Substitutions in a nanobody against a Moraxella osloensis immunity protein

The target is the Immunity protein 63 domain-containing protein from Moraxella osloensis.

Target sequence: MMLTFDDIQNQIYQFGKILNIPIENLKIYNAQQIDGTPFISIIGDEYHYISMERGQILSENRAKDIDELLYWIMKDILWQEASDFELKNRRPNQDFRRLFFAKQLELMGKINSLWELKRQNEIINILSVAPYNDDI

Starting nanobody, numbered sequentially along the chain: QVKLQESGGGLVQPGESLTLSCAVSVRLSGALLMGWYRQAPGKQREMVASIDMFGGTNYLDSVKGRFTVSRDNTKNTVKLQMNSLKPEDTAIYYCNALIDRPAFNKDYWGQGTQVTVSS

A model of the two together, with the target as the first chain:
């Protein structure tokens, strides 16, 4: 059974409540945004998560499973949360990604342990291509 | 469909300068790391310079002090200023972006631009 846009927004608000994220940082969209912020389109039995800039589709991710869509949305929200955390807590001579990734995993784990594992696997892949570099 | 397009390569004399530019088709807000790699004939590709999403930079030891990487998020470009060029800098230079987006985390590579420093 497909969730409506309002159902999805309410789920994101519930996750944000658990994570103590201000409600203004949890807003999702169902129409193209000028700044390229992804938006949701529900077409038939699929959820579409779309990023567009200057009228061009940059990415369009499709899922029949609401769990996948919610993961994508929360990953974007937690990207910003982890970025803010890292800037405020930056350690000298340390790759910023150490605190940034650790914070993302912490927050994912508070709302969904399978999402935490999924993010951990993504991070392993990132580090296989671009290992941490603390000589900065 | 992220696209990276390099420009600015060419043939120069030792001691001269070149500026490489990389136009990226998306906003750089999703890029953890941007940078430049090079590959000379018969050698493995090596990282030359990188710049992270907060402006932190890293350089290959042999180019430190001569090369400067920068990014302009408003123009979605990454540049490599190469000063005091040496024959050893001759290579194909590739722009690279490590993009971490909701449904994927991918390396993206440009097609490369040739830099040749006369010996």
């Amino acid at each position: 059974m497909m969730l409506t846009f309002d159902d999805i927004q309410n789920q994101i608000y519930q996750f944000g409540k658990i994570l103590n994220i201000p409600i203004e940082n949890l807003k999702i969209y169902n129409a193209q945004q000028i700044d390229g912020t992804p938006f949701i389109s529900i077409i038939g039995d699929e959820y579409h998560y779309i990023s567009m800039e200057r009228g061009q589709i940059l990415s369009e991710n499709r899922a029949k499973d609401i769990d996948e869509l919610l993961y994508w949305i929360m990953k974007d929200i937690l990207w910003q949360e982890a970025s803010d955390f890292e800037l405020k807590n930056r350690r000298p001579n340390q790759d910023f990604r150490r605190l940034f990734f650790a914070k993302q995993l912490e927050l994912m784990g508070k709302i969904n342990s399978l999402w935490e594992l999924k993010r951990q696997n993504e991070i392993i892949n990132i580090l296989s291509v671009a290992p941490y570099n603390d000589d900065i | 469909q992220v696209k990276l397009q390099e420009s600015g390569g060419g043939l120069v004399q030792p001691g001269e300068s070149l500026t490489l530019s990389c136009a990226v088709s998306v906003r750089l807000s999703g890029a953890l790391l941007m940078g430049w790699y090079r590959q000379a004939p018969g050698k493995q590709r090596e990282m030359v310079a990188s710049i992270d999403m907060f402006g932190g930079t890293n350089y290959l030891d042999s180019v430190k002090g001569r090369f400067t990487v920068s990014r302009d998020n408003t123009k979605n470009t990454v540049k490599l200023q190469m000063n005091s060029l040496k024959p050893e800098d001759t290579a194909i230079y590739y722009c690279n972006a490590l993009i971490d987006r909701p449904a994927f985390n991918k390396d993206y590579w440009g097609q490369g631009t040739q830099v040749t420093v006369s010996s």

All structures and effects on binding here are a prediction model's best guesses, not measurements.

The p.Leu98Val/p.Asp100Glu mutant was predicted to bind far less well than the starting nanobody, which remained the template (the best design so far). In CDR3, Leu98 had packed against the target's Ile126, while Asp100 formed salt bridges with target Lys75 and Arg119. The mutant had no reliable pose. Glutamate keeps the charge, so side-chain length may have mattered at either position.

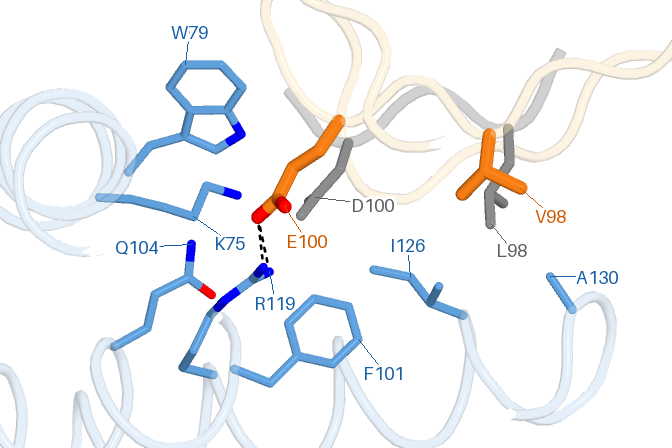
Binder p.Leu98Val/p.Asp100Glu near target Lys75, Arg119 and Ile126, with old side chains gray, new ones orange and target residues blue. In every panel, a dashed line is a polar contact in that particular model; a bond that most other predictions lack is treated as absent in the text.

Next, p.Leu33Phe/p.Ala103Gly was expected to strengthen the complex, and it became the template. In CDR1, Leu33 had only grazed target Ala130, whereas phenylalanine lay against target Phe96 and Arg97, both good partners for an aromatic ring. CDR3 position 103 still just brushed target Asn61, and the binder's Arg27 lost its salt bridge to target Glu53. The ring was the likelier source of the gain, though it was not tested alone.

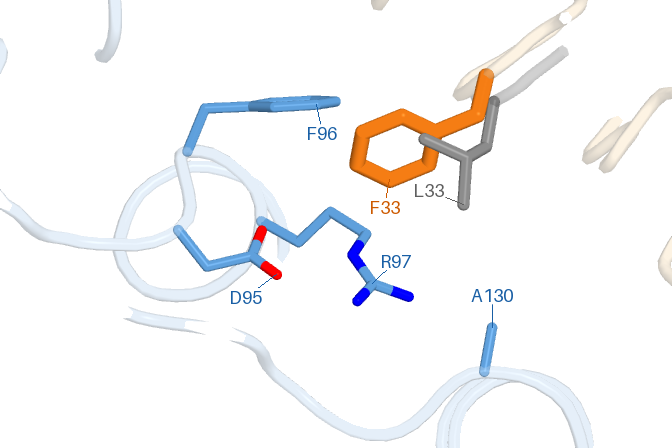
Binder p.Leu33Phe with target Phe96, Arg97 and Ala130.

Against this template, p.Ser29Ile/p.Gly103Leu ranked far lower for predicted binding. Both larger side chains found contacts, CDR1 Ile29 with target Phe96 and Arg97, and Leu103 with target Tyr49, Asn61 and Trp72. However, the pose shifted: binder Leu32 and Asp100 came off target Trp79, and Leu32 also left target Phe101. The extra bulk apparently displaced more useful packing.

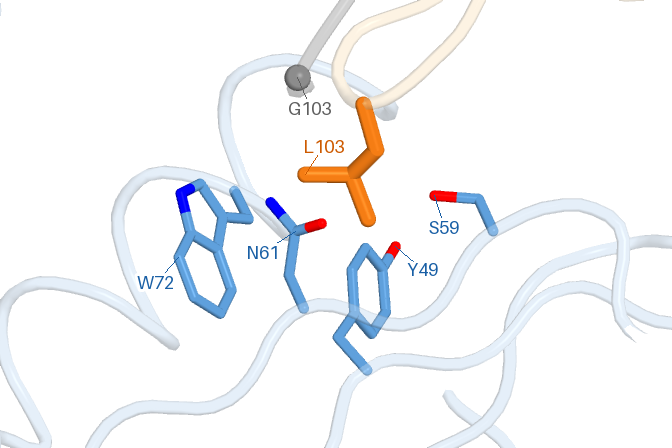
Binder p.Gly103Leu with target Tyr49, Asn61 and Trp72.

Between the template and p.Gly30Tyr/p.Asn105Gln, the better predicted binder was the mutant, which was carried forward. Both original residues had made only glancing contact. Now CDR1 Tyr30 packed against and hydrogen-bonded to target Asp76, and the longer CDR3 Gln105 rested on target Glu122 and Ile126. Binder Arg101 traded its salt bridge with Asp76 for contacts with target Ser59, Asn61 and Lys75. Either substitution may have helped by spanning a gap.

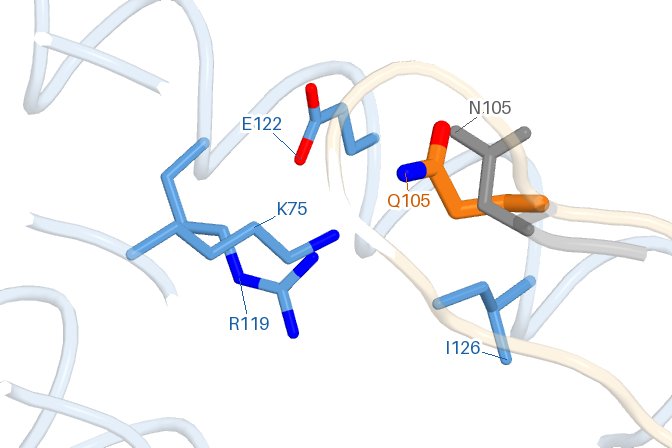
Binder p.Asn105Gln with target Glu122 and Ile126.

With p.Phe33Ile/p.Leu98Val, modelled binding deteriorated sharply. Ile33 kept target Arg97 but lost Phe96, and Val98 kept target Ala130 but lost Ile126. The binder's Tyr30 also let go of target Asp76. These shorter, beta-branched side chains probably could not cover the same surface.

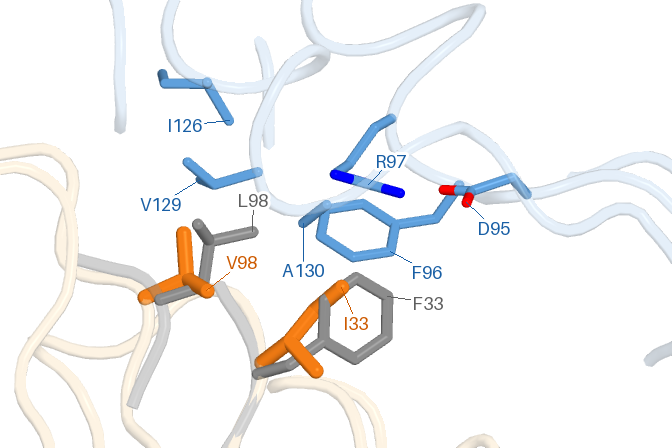
Binder p.Phe33Ile/p.Leu98Val with target Phe96, Arg97, Ile126 and Ala130.

As for p.Arg101Pro/p.Lys106Gly, it was predicted to bind more tightly and took over as the template. Pro101 gave up arginine's contacts with target Ser59 and Asn61 but kept the backbone hydrogen bond to target Lys75. Binder Asp100 added its own backbone bond to Lys75, and framework Asn76 bonded to target Glu53. Position 106 had no lasting contact before or after. Proline may have steadied CDR3, although the glycine could also have contributed.

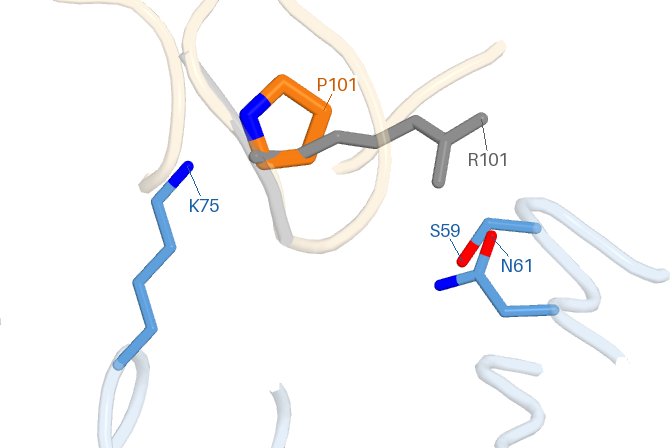
Binder p.Arg101Pro with target Ser59, Asn61 and Lys75.

The p.Met53Ile/p.Asp100Lys mutant was predicted to be far less able to bind, and could not be placed with confidence. Met53 in CDR2 had nestled against the target's Trp79, Phe96 and Phe100, where a flexible chain may fit better than a branched one. Lysine at binder position 100 would also face target Lys75 and Arg119 with a like charge.

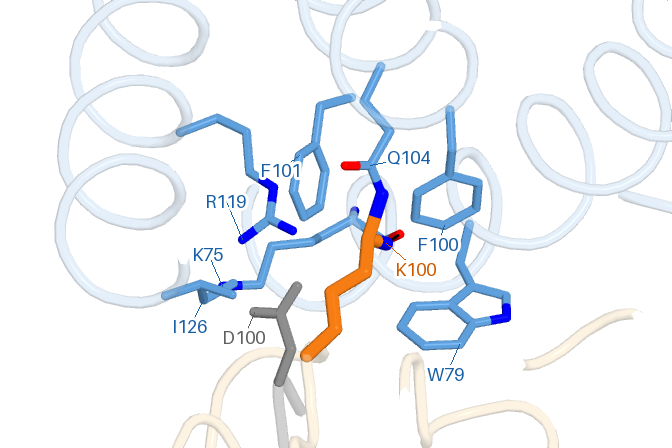
Binder p.Asp100Lys with target Lys75, Trp79 and Arg119.

The pair p.Phe33Tyr/p.Asp52Glu was expected to leave the complex about as strong, so the template stayed. Tyr33 preserved the ring's packing and added a hydrogen bond to target Asp95. In CDR2, Glu52 stayed against target Phe96 and gained a salt bridge to target Arg90. Such polar contacts may barely repay the cost of shedding water.

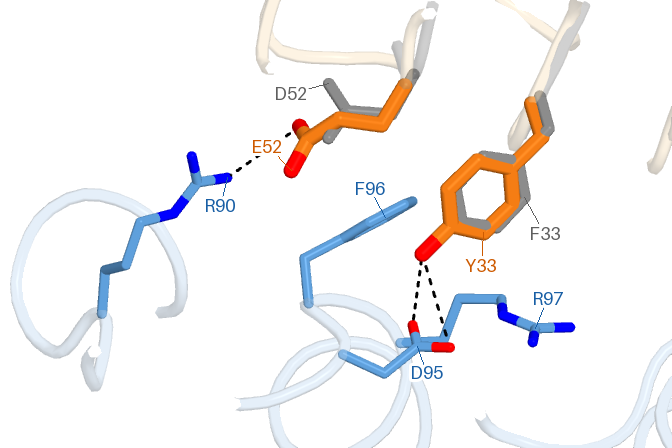
Binder p.Phe33Tyr/p.Asp52Glu with target Arg90, Asp95, Phe96 and Arg97.

Compared with the template, p.Tyr30Asn/p.Leu98Asp ranked lower for predicted binding. Asn30 only skimmed target Asp76 and Trp79, losing tyrosine's hydrogen bond and packing. Asp98 scarcely reached target Ile126 and Ala130, a nonpolar patch ill suited to a carboxylate. Either loss could have accounted for the decline.

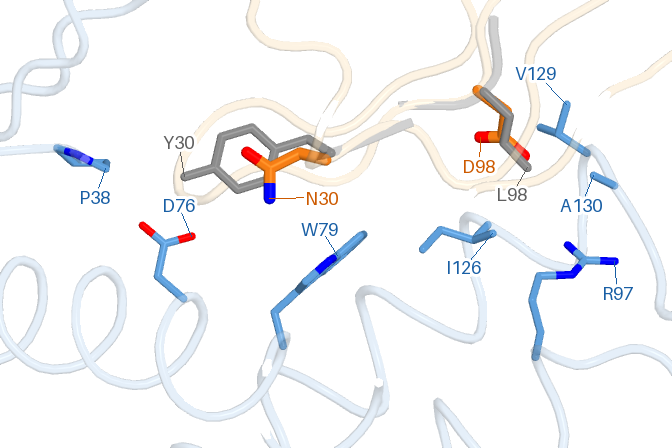
Binder p.Tyr30Asn/p.Leu98Asp with target Asp76, Trp79, Ile126 and Ala130.

Of the template and p.Leu98Met/p.Gly103Arg, the template was by far the better predicted binder. The mutant gave no dependable pose. Methionine might not reproduce leucine's fit on target Ile126 and Ala130, and arginine might crowd target Asn61 and Trp72, which glycine had only brushed.

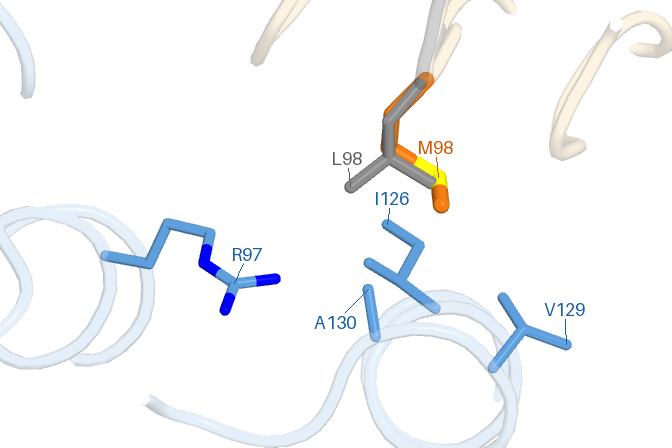
Binder p.Leu98Met with target Ile126, Val129 and Ala130.

For p.Asp100Ser/p.Asp107Thr, computed binding fell steeply, with no convincing pose. Serine cannot replace the salt bridges to target Lys75 and Arg119, which made it the likelier cause. CDR3 Asp107 had simply rested on target Val129.

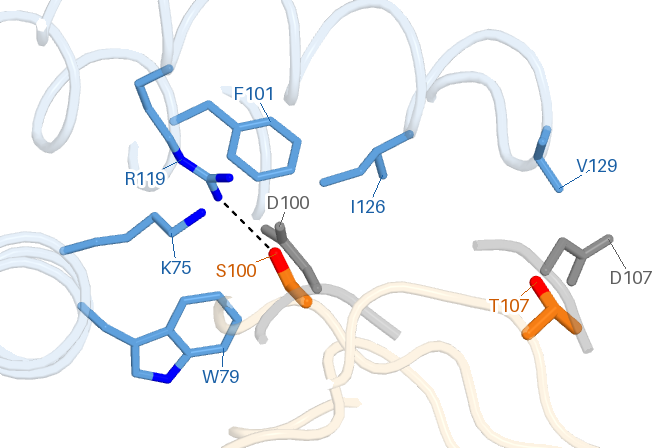
Binder p.Asp100Ser/p.Asp107Thr with target Lys75, Arg119 and Val129.

In the case of p.Arg27Lys/p.Asp107Ser, predicted binding was about like the template's, and the template was kept. CDR1 Lys27 retained the hydrogen bond to the backbone of target Asp35 but lost the one to Gly36, along with packing on target Leu58. Ser107 hardly met target Val129. The lost contacts seemed to contribute little.

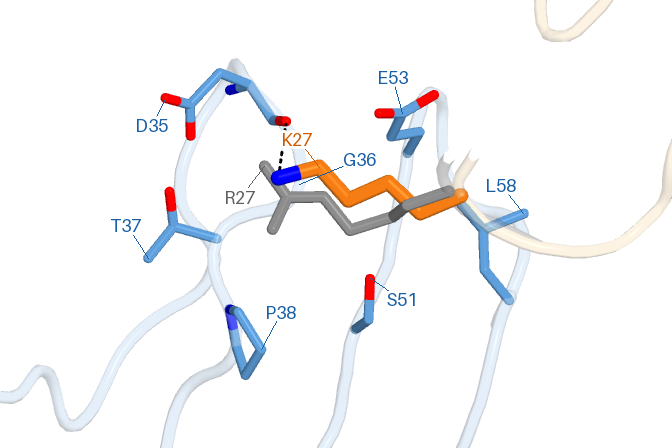
Binder p.Arg27Lys with target Asp35, Gly36 and Leu58.

The p.Leu98Phe/p.Asp100Gly mutant was expected to be much less able to bind, and lacked a trustworthy pose. Glycine removed the charge facing target Lys75 and Arg119, plus the side chain lying on target Trp79 and Ile126. Phenylalanine may also have been too large for leucine's place.

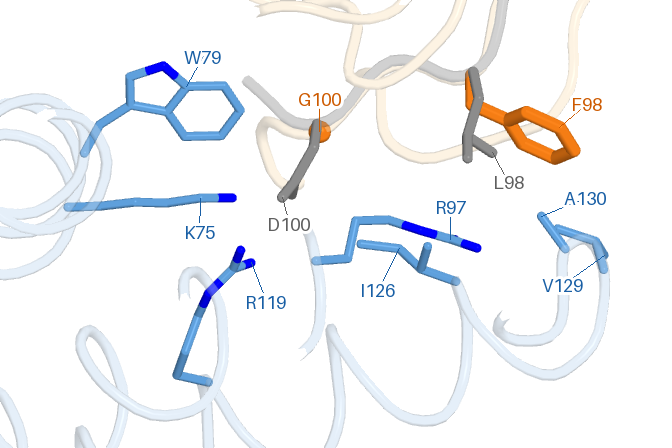
Binder p.Leu98Phe/p.Asp100Gly laid onto the template's pose, with target Lys75, Arg119, Ile126 and Ala130.

The combination p.Tyr30Leu/p.Leu98Phe was predicted to weaken the complex greatly, again without a settled pose. Leucine cannot make Tyr30's hydrogen bond to target Asp76. Since binder Asp100 was intact here, suspicion fell on that loss, on a ring crowding target Ile126 and Ala130, or on both.

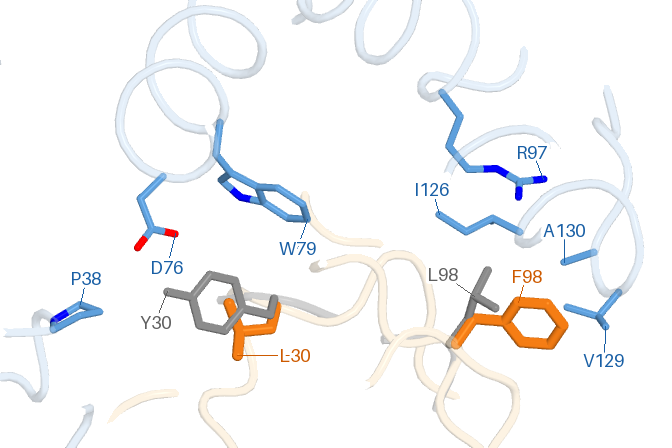
Binder p.Tyr30Leu/p.Leu98Phe laid onto the template's pose, with target Asp76, Ile126 and Ala130.

Set beside the template, p.Leu98Tyr/p.Pro102Gly ranked far lower in modelled binding, and its placement was uncertain. CDR3 Pro102 had sat against target Tyr49, Trp72 and Asp76. Glycine would remove that ring and loosen the loop, while tyrosine put another bulky group at position 98.

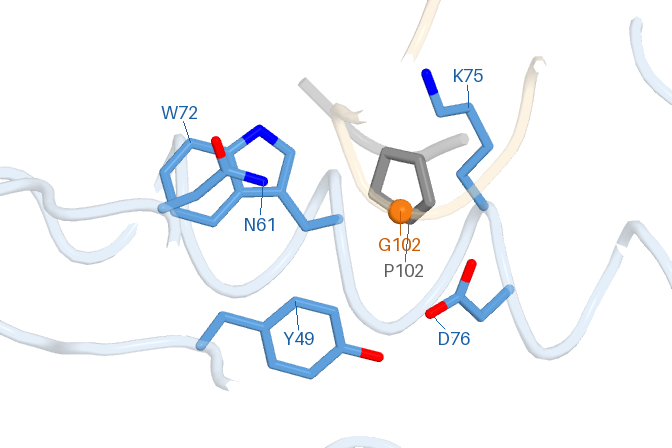
Binder p.Pro102Gly with target Tyr49, Trp72 and Asp76.

Between p.Tyr30Phe/p.Phe54Arg and the template, the prediction strongly favored the template. Without the hydroxyl, Phe30 lost target Asp76 and only grazed Trp79. In CDR2, Arg54 gained hydrogen bonds to target Ser83 and a salt bridge to Glu86, but lost phenylalanine's packing on target Phe96 and sat near the like-charged Arg90. The new polar contacts apparently did not cover these losses.

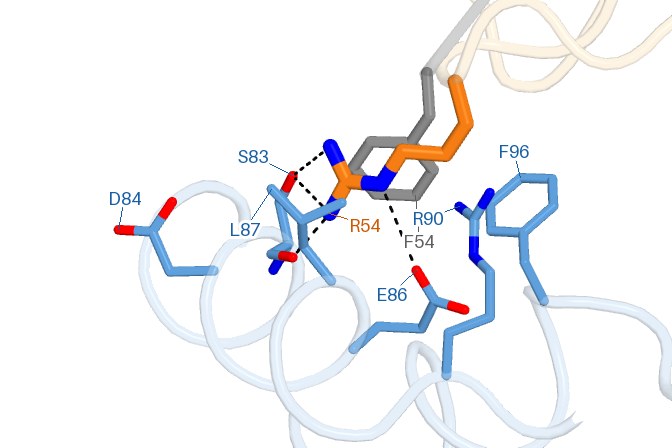
Binder p.Phe54Arg with target Ser83, Glu86, Arg90 and Phe96.

With p.Phe33His/p.Asp52Leu, predicted binding dropped a long way, and no credible pose emerged. Both original residues had touched target Phe96. Histidine is smaller and more polar than the two rings tolerated at position 33, and leucine removed a carboxylate that glutamate had preserved, but neither explanation could be isolated.

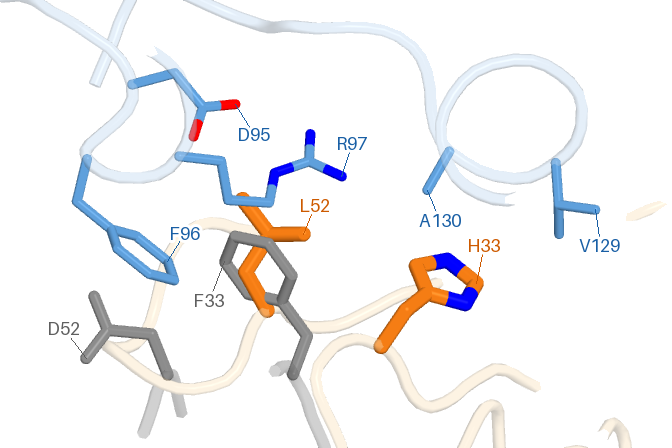
Binder p.Phe33His/p.Asp52Leu with target Asp95, Phe96 and Arg97.

The best design overall carried p.Gly30Tyr/p.Leu33Phe/p.Arg101Pro/p.Ala103Gly/p.Asn105Gln/p.Lys106Gly. It was predicted to bind far better than the starting nanobody, with a confidently modelled interface.

Its sequence: QVKLQESGGGLVQPGESLTLSCAVSVRLSYALFMGWYRQAPGKQREMVASIDMFGGTNYLDSVKGRFTVSRDNTKNTVKLQMNSLKPEDTAIYYCNALIDPPGFQGDYWGQGTQVTVSS

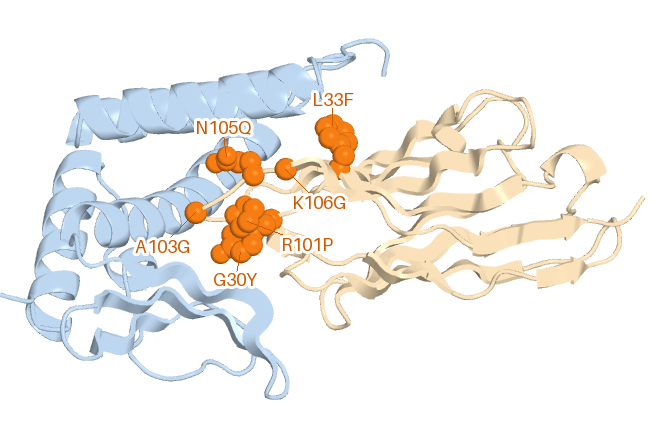
The whole final complex, with the target pale blue, the binder pale orange and side chains that differ from the start as orange spheres.

Substitutions always came in pairs, so single-position preferences are inferences. The predictions favor covering the target's aromatic patch of Trp79, Phe96, Phe100 and Phe101 with hydrophobic side chains, here binder Leu32, Met53 and Phe54, plus phenylalanine or tyrosine at 33 against target Phe96 and Arg97. They favor aspartate at binder position 100 facing target Lys75 and Arg119, leucine at 98 on target Ile126 and Ala130, and tyrosine at 30 bonding to target Asp76. In the rest of CDR3, they favor prolines at 101 and 102, a small residue at 103 and glutamine at 105.

Binder positions 27 and 107 looked more forgiving, and 52 accepted either acid. The predictions argue against replacing binder Asp100, Leu98 or Tyr30, adding bulk at 29 or 103, and trading aromatic packing on target Phe96 for polar contacts.